The target is a DUF305 domain-containing protein from Hyphomicrobiales.

Target sequence: MTRSISIALGLLALAGPALAQSSHQGHGAAPAPDTAPMGQMGMGMGMMNMESMQTMMKTMMPSPGDAASTKDFKSADMKMMQDMAVPYTGNADIDFRAKMIPHHQGAIDMAKVALAHAKDETTKALAVQIIKDQEREIAEMREWLSKNPPK

Starting binder: MKKSAKELFLEFLKEFLELLNEKEKEEVKEIFGGDESPDEVLENILKFFEKIEFSDIEYMMYLVYFFKIAQALGSKELIDLFVKYKKLMKALE

The predicted pose of the binder on its target:
């Protein structure tokens, strides 16, 4: 299945050429429009792909204008992405746990962000429950891996 | 001598690009696009990362990005390279 490439390109496409969409909005200021996009296209397609990749990276990173909670959520998300980047062994019992442990830790980290920043008591109660349940599940998954080591 | 995240990432990237076979070079060209030859696209990728200084976190995320490319190519060799450099970059933290 070649859909893995499409998923990776889909992440890059989030930063896609917003320039094409923004031309629809310029009702009073005629964009000098096609000149500017053509100048950017004149830098080569490889440069356009790098620009899209850089834009996507900046979107994931905390930025100066972000709310404090947004910065913390973005940081938790990036750490989870790093920790989930592990090769598959081909053993589904192992691979499930190897992926789910860092995924659960990411959920715990986000729940802690909610406890620090949210105001609604029902949100805080949900975050407490998430932390409790997912810490237990991480411990169970780690125990299973310790009893069933790869090779 | 402790290497920077940039130095480690550039080492990874140079090895990654050198390990690509001709079919894989064409697939990388398709991901990054353009009218250039596959070898020119690879050179442009390297120049982009040589020119710009990123944060340590950004270099780790770019490493993850190339890991996803390695998975899409189905290259065990490139995946093993990622595992090596992920460990080295984590050691900087």
């Amino acid at each position: 299945m070649t859909r893995s490439i499409s998923i990776a390109l889909g992440l890059l496409a989030l930063a896609g050429p917003a320039l094409a969409q923004s031309s629809h909005q310029g009702h009073g200021a005629a964009p000098a429009p096609d000149t500017a996009p053509m100048g950017q296209m004149g830098m080569g397609m490889g440069m356009m792909n790098m620009e899209s990749m850089q834009t996507m990276m900046k979107t994931m990173m905390p930025s100066p204008g972000d709310a404090a909670s947004t910065k913390d959520f973005k940081s938790a998300d990036m750490k989870m992405m790093q920790d989930m980047a592990v090769p598959y062994t081909g053993n589904a019992d192992i691979d499930f746990r190897a992926k789910m442990i860092p995924h659960h830790q990411g959920a715990i980290d986000m729940a802690k962000v909610a406890l620090a920043h949210a105001k609604d008591e029902t949100t805080k109660a949900l975050a407490v429950q998430i932390i409790k349940d997912q810490e237990r599940e991480i411990a169970e998954m780690r125990e299973w891996l310790s009893k069933n080591p790869p090779k | 001598m402790k290497k920077s995240a940039k130095e480690l990432f550039l080492e990874f990237l140079k090895e990654f690009l050198e390990l690509l076979n001709e079919k894989e070079k064409e697939e990388v060209k398709e991901i990054f696009g353009g009218d250039e030859s596959p070898d020119e696209v690879l050179e442009n990728i390297l120049k982009f990362f040589e020119k710009i200084e990123f944060s340590d976190i950004e270099y780790m995320m770019y490493l993850v990005y190339f890991f996803k490319i390695a998975q899409a190519l189905g290259s065990k060799e490139l995946i093993d390279l990622f595992v090596k450099y992920k460990k080295l970059m984590k050691a900087l933290e």

Every structure and every change in binding that follows was computed, and none was measured.

## Variant 1: F48Y+K68N

We begin with the binder's Phe48, which lay on helix 3 against target Met50, Met53 and Gln54, and Lys68, which sat on helix 4 without a steady partner. Now, when it came to F48Y+K68N, predicted binding got far better, and this became the running best.

The pose shifted, Tyr48 kept both methionines and hydrogen-bonded to Gln54, and Asn68 met target Gly10. It is tempting to credit the hydrogen bond, but either swap could have been responsible.

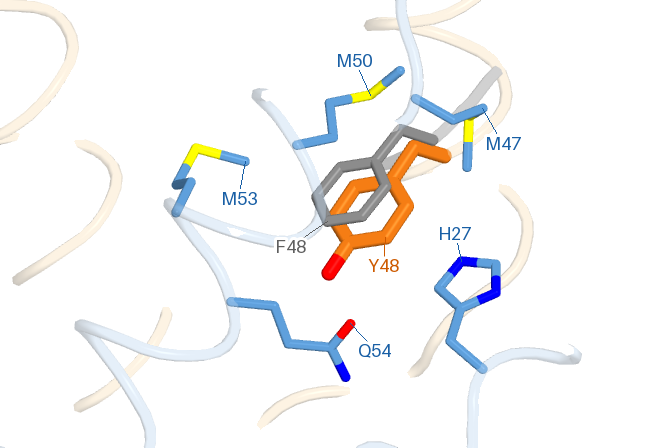
F48Y, with the old side chain gray, the new one orange, and target residues including Met50, Met53 and Gln54 blue. Only one of the repeated predictions is pictured each time, with dashes for its possible hydrogen bonds; the discussion ignores those that don't recur across predictions.

## Variant 2: Y62W+V64M

On binder helix 4, Tyr62 touched target Met53 and Met57, and Val64 touched target Ala85. The model's output for Y62W+V64M was impaired binding.

Trp62 added target Met50 and Gln54, and Met64 added target Gln82. But notice that the binder's Met61 lost target Met81 and Gln82, so the larger side chains may have crowded a useful neighbour.

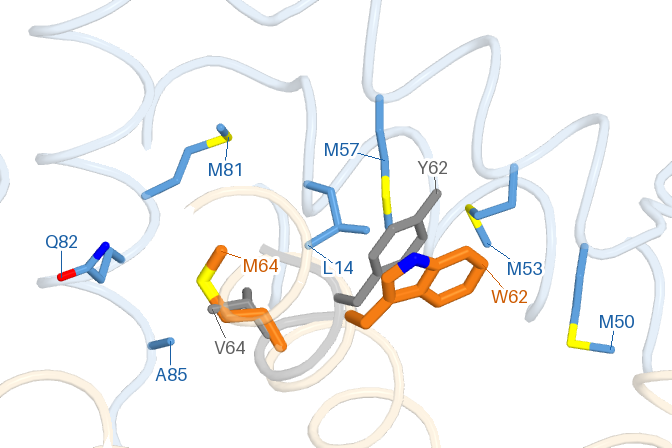
Y62W+V64M among target Met50, Met53, Met57, Gln82 and Ala85.

## Variant 3: E18K

Glu18, on binder helix 1, had no lasting contact with the target. With E18K under evaluation, the result was predicted to bind about as tightly as the running best, and it was set aside.

The pose moved, but Lys18 found no partner either, which probably explains why reversing the charge mattered so little.

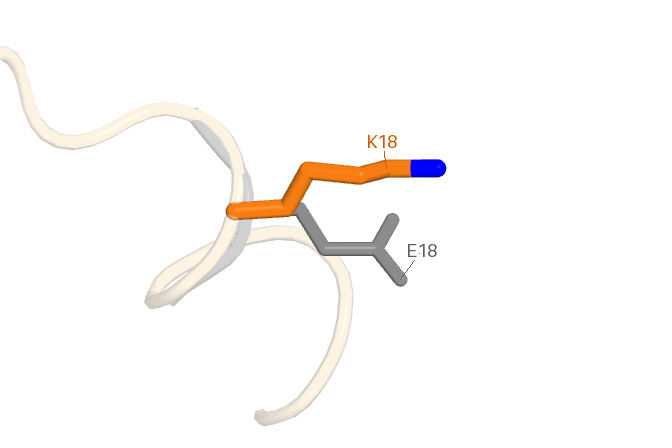
E18K, with no target residue near enough to draw.

## Variant 4: F67Y+N68L

Back on helix 4, the binder's Phe67 rested on the target loop at Ala85, Val86 and Pro87, and Asn68 on target Gly10. Had the binder taken on F67Y+N68L, the expected result would have been weaker binding.

Tyr67 kept Ala85 and hydrogen-bonded to the Val86 backbone, but stopped packing against Val86 and Pro87. Leu68 lay against target Leu11. Perhaps the hydrogen bond did not repay the lost packing, although the leucine may share the blame.

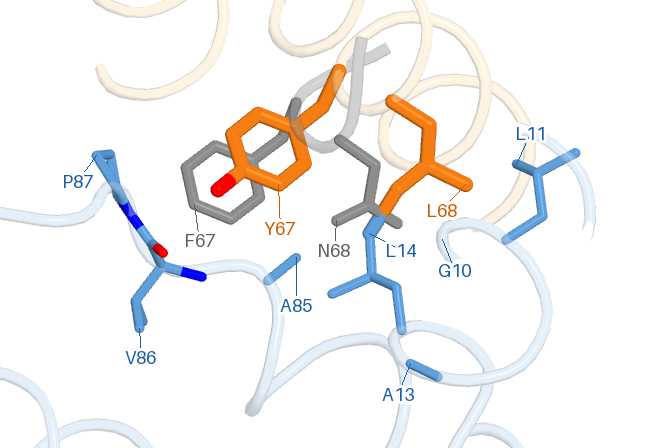
F67Y+N68L beside target Gly10, Leu11, Ala85, Val86 and Pro87.

## Variant 5: I57W+F82W

The binder's Ile57, on helix 4, touched target Met61 and Met78, while Phe82, on helix 5, touched target Ala85. When it came to I57W+F82W, modelled binding got far worse.

Trp57 added target Met57 and Gln82 and a hydrogen bond to the Met78 backbone, and Trp82 added target Pro87. Yet binder Met61 and Lys86 both lost their hold on Gln82, and binder Val83 lost Pro87. The bulky rings plausibly displaced better interactions than they made.

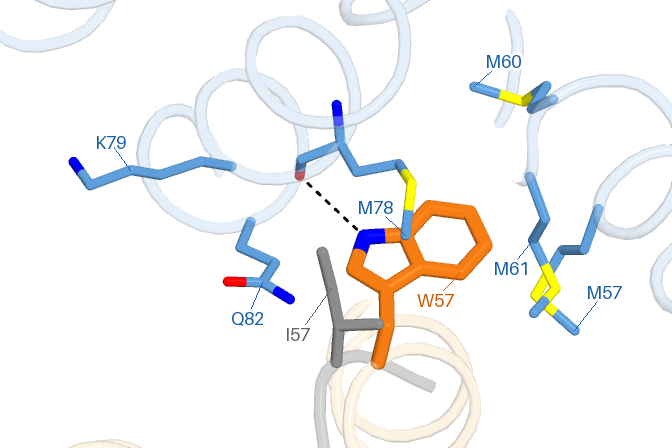
I57W amid target Met57, Met61, Met78 and Gln82.

## Variant 6: K86I

From binder helix 5, Lys86 hydrogen-bonded to the target backbone at Gln82 and Ala85. For K86I, the model returned impaired binding.

Ile86 made no steady contact, and new packing elsewhere did not compensate. A lysine's amino group can donate hydrogen bonds to backbone carbonyls and an isoleucine side chain cannot, so this lone swap suggests that those bonds mattered.

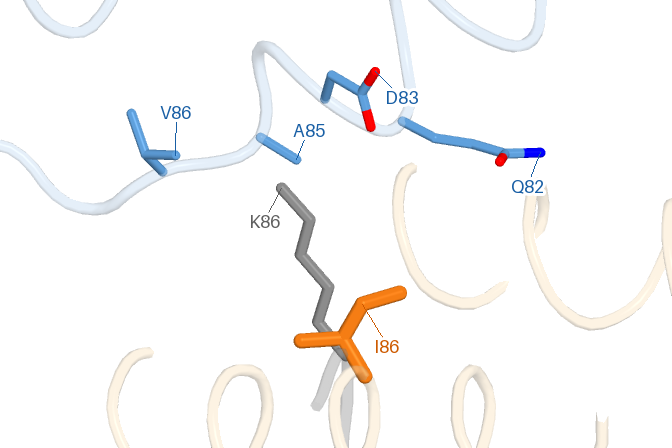
K86I next to target Gln82, Asp83, Ala85 and Val86.

## Variant 7: G33H

Gly33, in a binder loop, only grazed target Met45, Gly46 and Asn49. It was G33H that was evaluated here, and the result was a far looser predicted binder than the running best.

His33 merely brushed Gly46, so the contacts do not explain the drop. One possibility is that the loop needed a backbone shape that glycine adopts most easily.

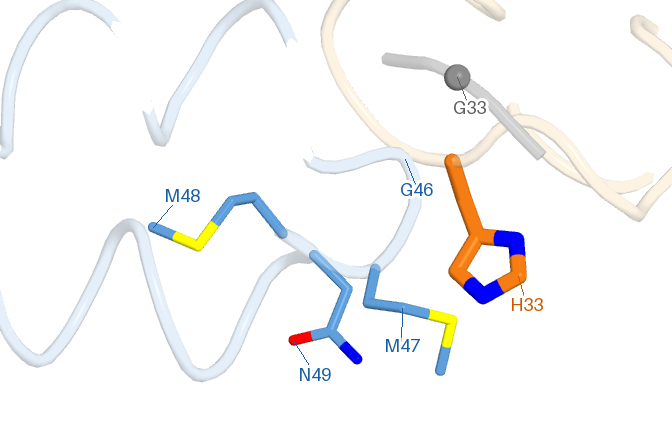
G33H near target Gly46, Met47, Met48 and Asn49.

## Variant 8: F49T

On binder helix 3, Phe49 leaned against target Met53. Had the binder adopted F49T, it would have lost some predicted affinity.

Thr49 gave up Met53 and scarcely reached target Met50, while binder Tyr62 traded target Met57 for Met50. A small polar residue probably could not cover the methionine as the ring had.

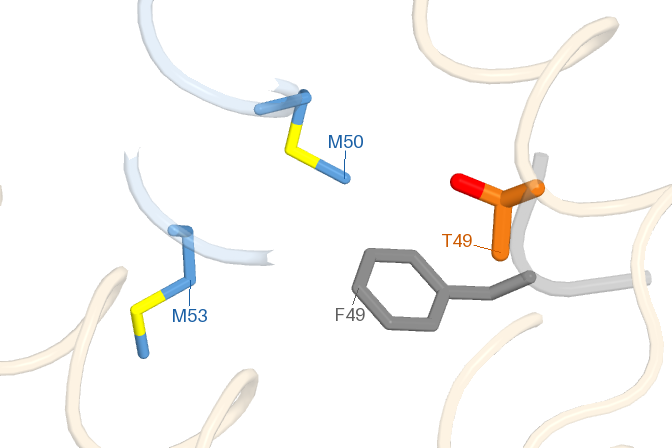
F49T with target Met50 and Met53.

## Variant 9: N68Q

We return to the binder's Asn68, which sat against target Gly10. When it came to N68Q, computed binding stayed about where it was, so asparagine remained.

The longer Gln68 reached target Leu11 and Leu14 instead. Apparently either amide would do.

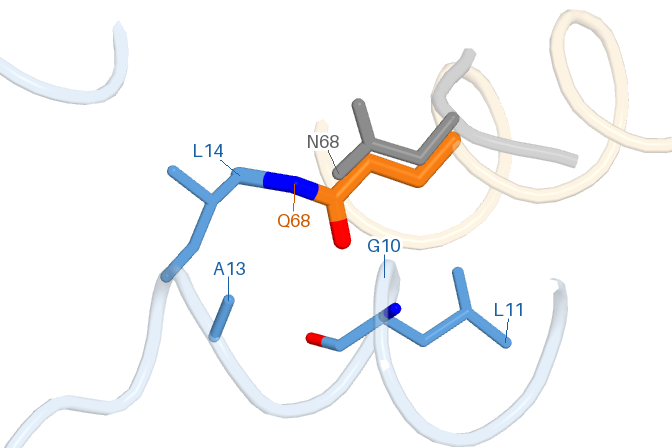
N68Q alongside target Gly10, Leu11 and Leu14.

## Variant 10: E30D

Glu30, on binder helix 2, made glancing contact with target Ile5. The model's output for E30D was essentially unaltered binding, and the running best stood.

Asp30 skimmed target Thr2, and binder Gln71 picked up target Tyr88. Shortening a peripheral side chain while keeping its charge seems to have made little difference.

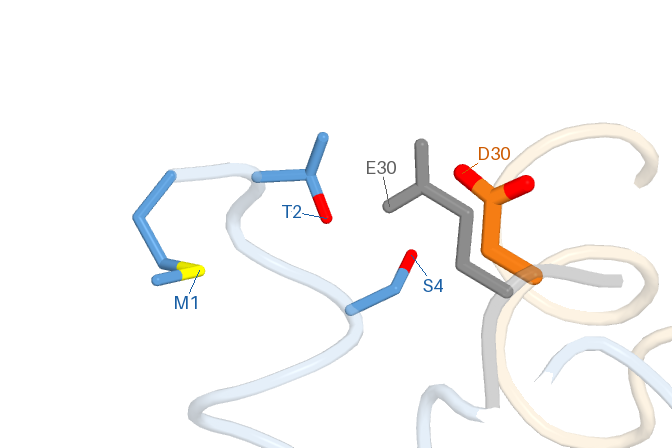
E30D near target Met1, Thr2 and Ser4.

## Variant 11: I57E

Recall that the binder's Ile57 nestled against target Met61 and Met78. Were the binder to take on I57E, the prediction said, binding would improve. This became the running best.

Glu57 itself only brushed target Met61 and Gln82. However, the pose shifted, bringing binder Tyr65 onto target Met48 and Met56, and binder Gln71 onto target Tyr88. A flexible, charged residue may have suited this spot by letting the rest of helix 4 settle differently.

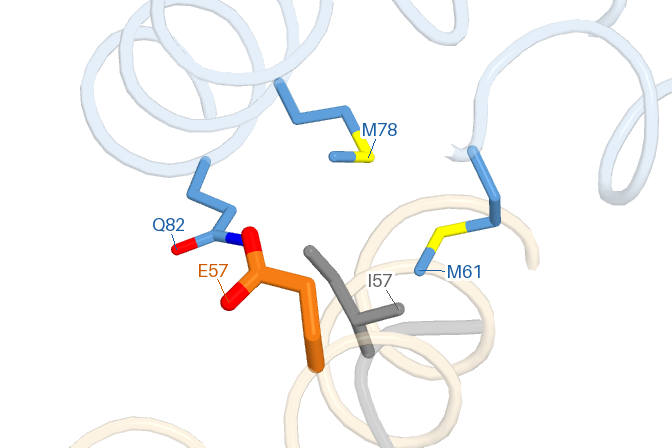
I57E beside target Met61, Met78 and Gln82.

## Variant 12: I31N+Y62V

Ile31, on binder helix 2, touched target Ile7 and shared a backbone hydrogen bond with target Met48. Binder Tyr62 still spanned target Met53 and Met57. As for I31N+Y62V, predicted binding got far worse.

In a shifted pose, Asn31 bonded to the backbone of target Met45 instead, Val62 kept only Met57, and binder Tyr65 lost Met48. Reduced hydrophobic packing is a likely cause, though we cannot separate the swaps.

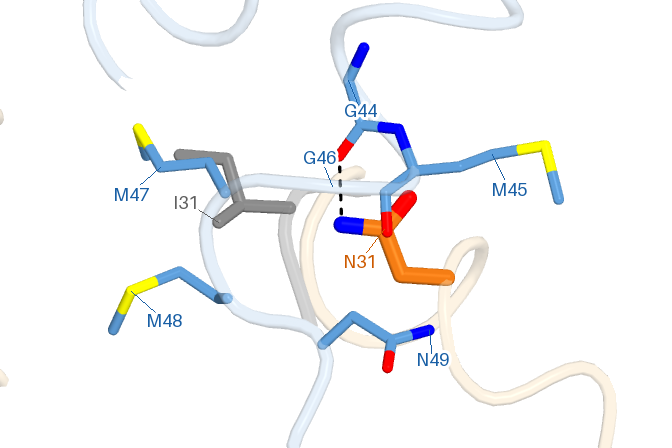
I31N near target Met45 and Met48, with the old binder laid onto the new pose.

## Variant 13: L73K

Leu73, on binder helix 4, lightly touched target Ile7. The model reported impaired binding for L73K.

Lys73 had no stable partner, and the pose moved. Binder Ile31, Met61 and Tyr65 lost target Ile7, Met60 and Met48, respectively, so the cost may have been indirect.

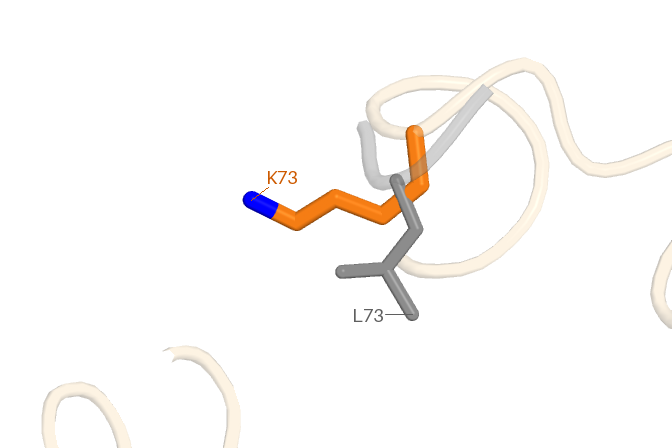
L73K, with the old binder laid onto the new pose and no target residue close enough to draw.

## Variant 14: M60Q+M61F

On binder helix 4, Met60 touched target Gln82, and its neighbour Met61 sat among target Met57, Met60, Met78, Met81 and Gln82. It was M60Q+M61F that was assessed, and the result was expected to bind far more loosely than the running best.

Gln60 kept Gln82, while Phe61 kept only the methionines. The pose shifted, and binder Tyr48 and Phe49 both lost target Met53. A rigid ring may have fitted the cluster less well than flexible methionine, although M61F was never tested alone.

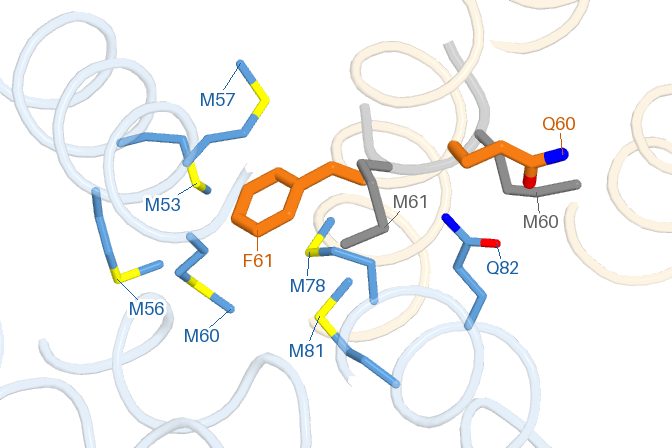
M60Q+M61F among target Met57, Met60, Met78, Met81 and Gln82.

## Variant 15: Y48F+M60R

By now the binder's Tyr48 touched target Met50 and Met53 without its earlier hydrogen bond, and binder Met60 still lay against target Gln82. Were the binder to take on Y48F+M60R, the model indicated, the result would be improved binding. Both swaps were kept.

Phe48 packed against both methionines and target Gln54, and Arg60 stayed on Gln82. As the pose shifted, the backbones of binder Ile31 and Phe32 gained hydrogen bonds to target Asn49. Neither swap can claim the gain alone, but the tyrosine hydroxyl looked dispensable.

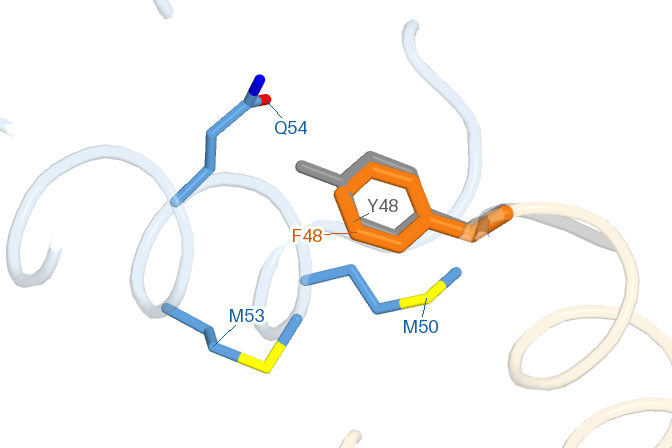
Y48F with target Met50, Met53 and Gln54.

## What this target wants

The best design overall carried I57E+M60R+K68N, with position 48 back at phenylalanine. It was predicted to bind far better than the start, through a confidently modelled interface.

Final binder: MKKSAKELFLEFLKEFLELLNEKEKEEVKEIFGGDESPDEVLENILKFFEKIEFSDEEYRMYLVYFFNIAQALGSKELIDLFVKYKKLMKALE

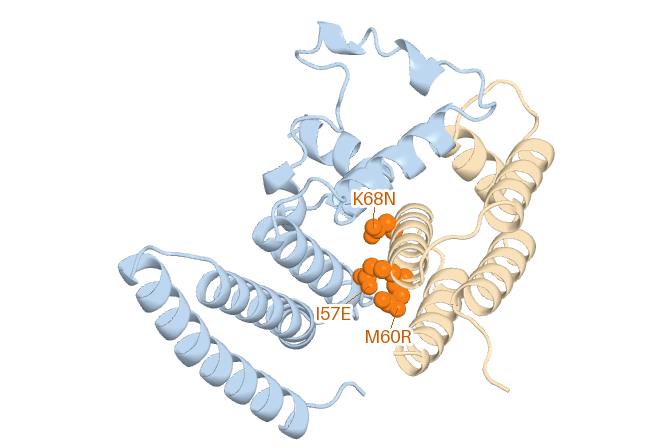
The final complex, with the target pale blue, the binder pale orange, and side chains that differ from the start as orange spheres.

So what do the predictions favor? First, they favor hydrophobic cover for the target's methionines. Binder Phe48, Phe49, Tyr62 and Tyr65 gathered around target Met53, and the binder's flexible Met61 reached into the cluster around target Met57, Met78 and Met81.

Second, they favor a hold on the target loop from Ala85 to Pro87, with binder Phe67 packing against it and Lys86 donating hydrogen bonds to the backbone. Nearby, binder Lys90 formed a salt bridge with target Asp83, though no swap tested it.

Third, they favor polar residues around that core: glutamate at binder position 57, which finally hydrogen-bonded to target Gln82, arginine at 60 and an amide at 68.

They argue against giving up the binder's Gly33, Phe49, Leu73 or Lys86. Less certainly, because those swaps came in pairs, they also argue against larger rings at binder positions 57, 61, 62 and 82, where extra bulk came with lost contacts elsewhere.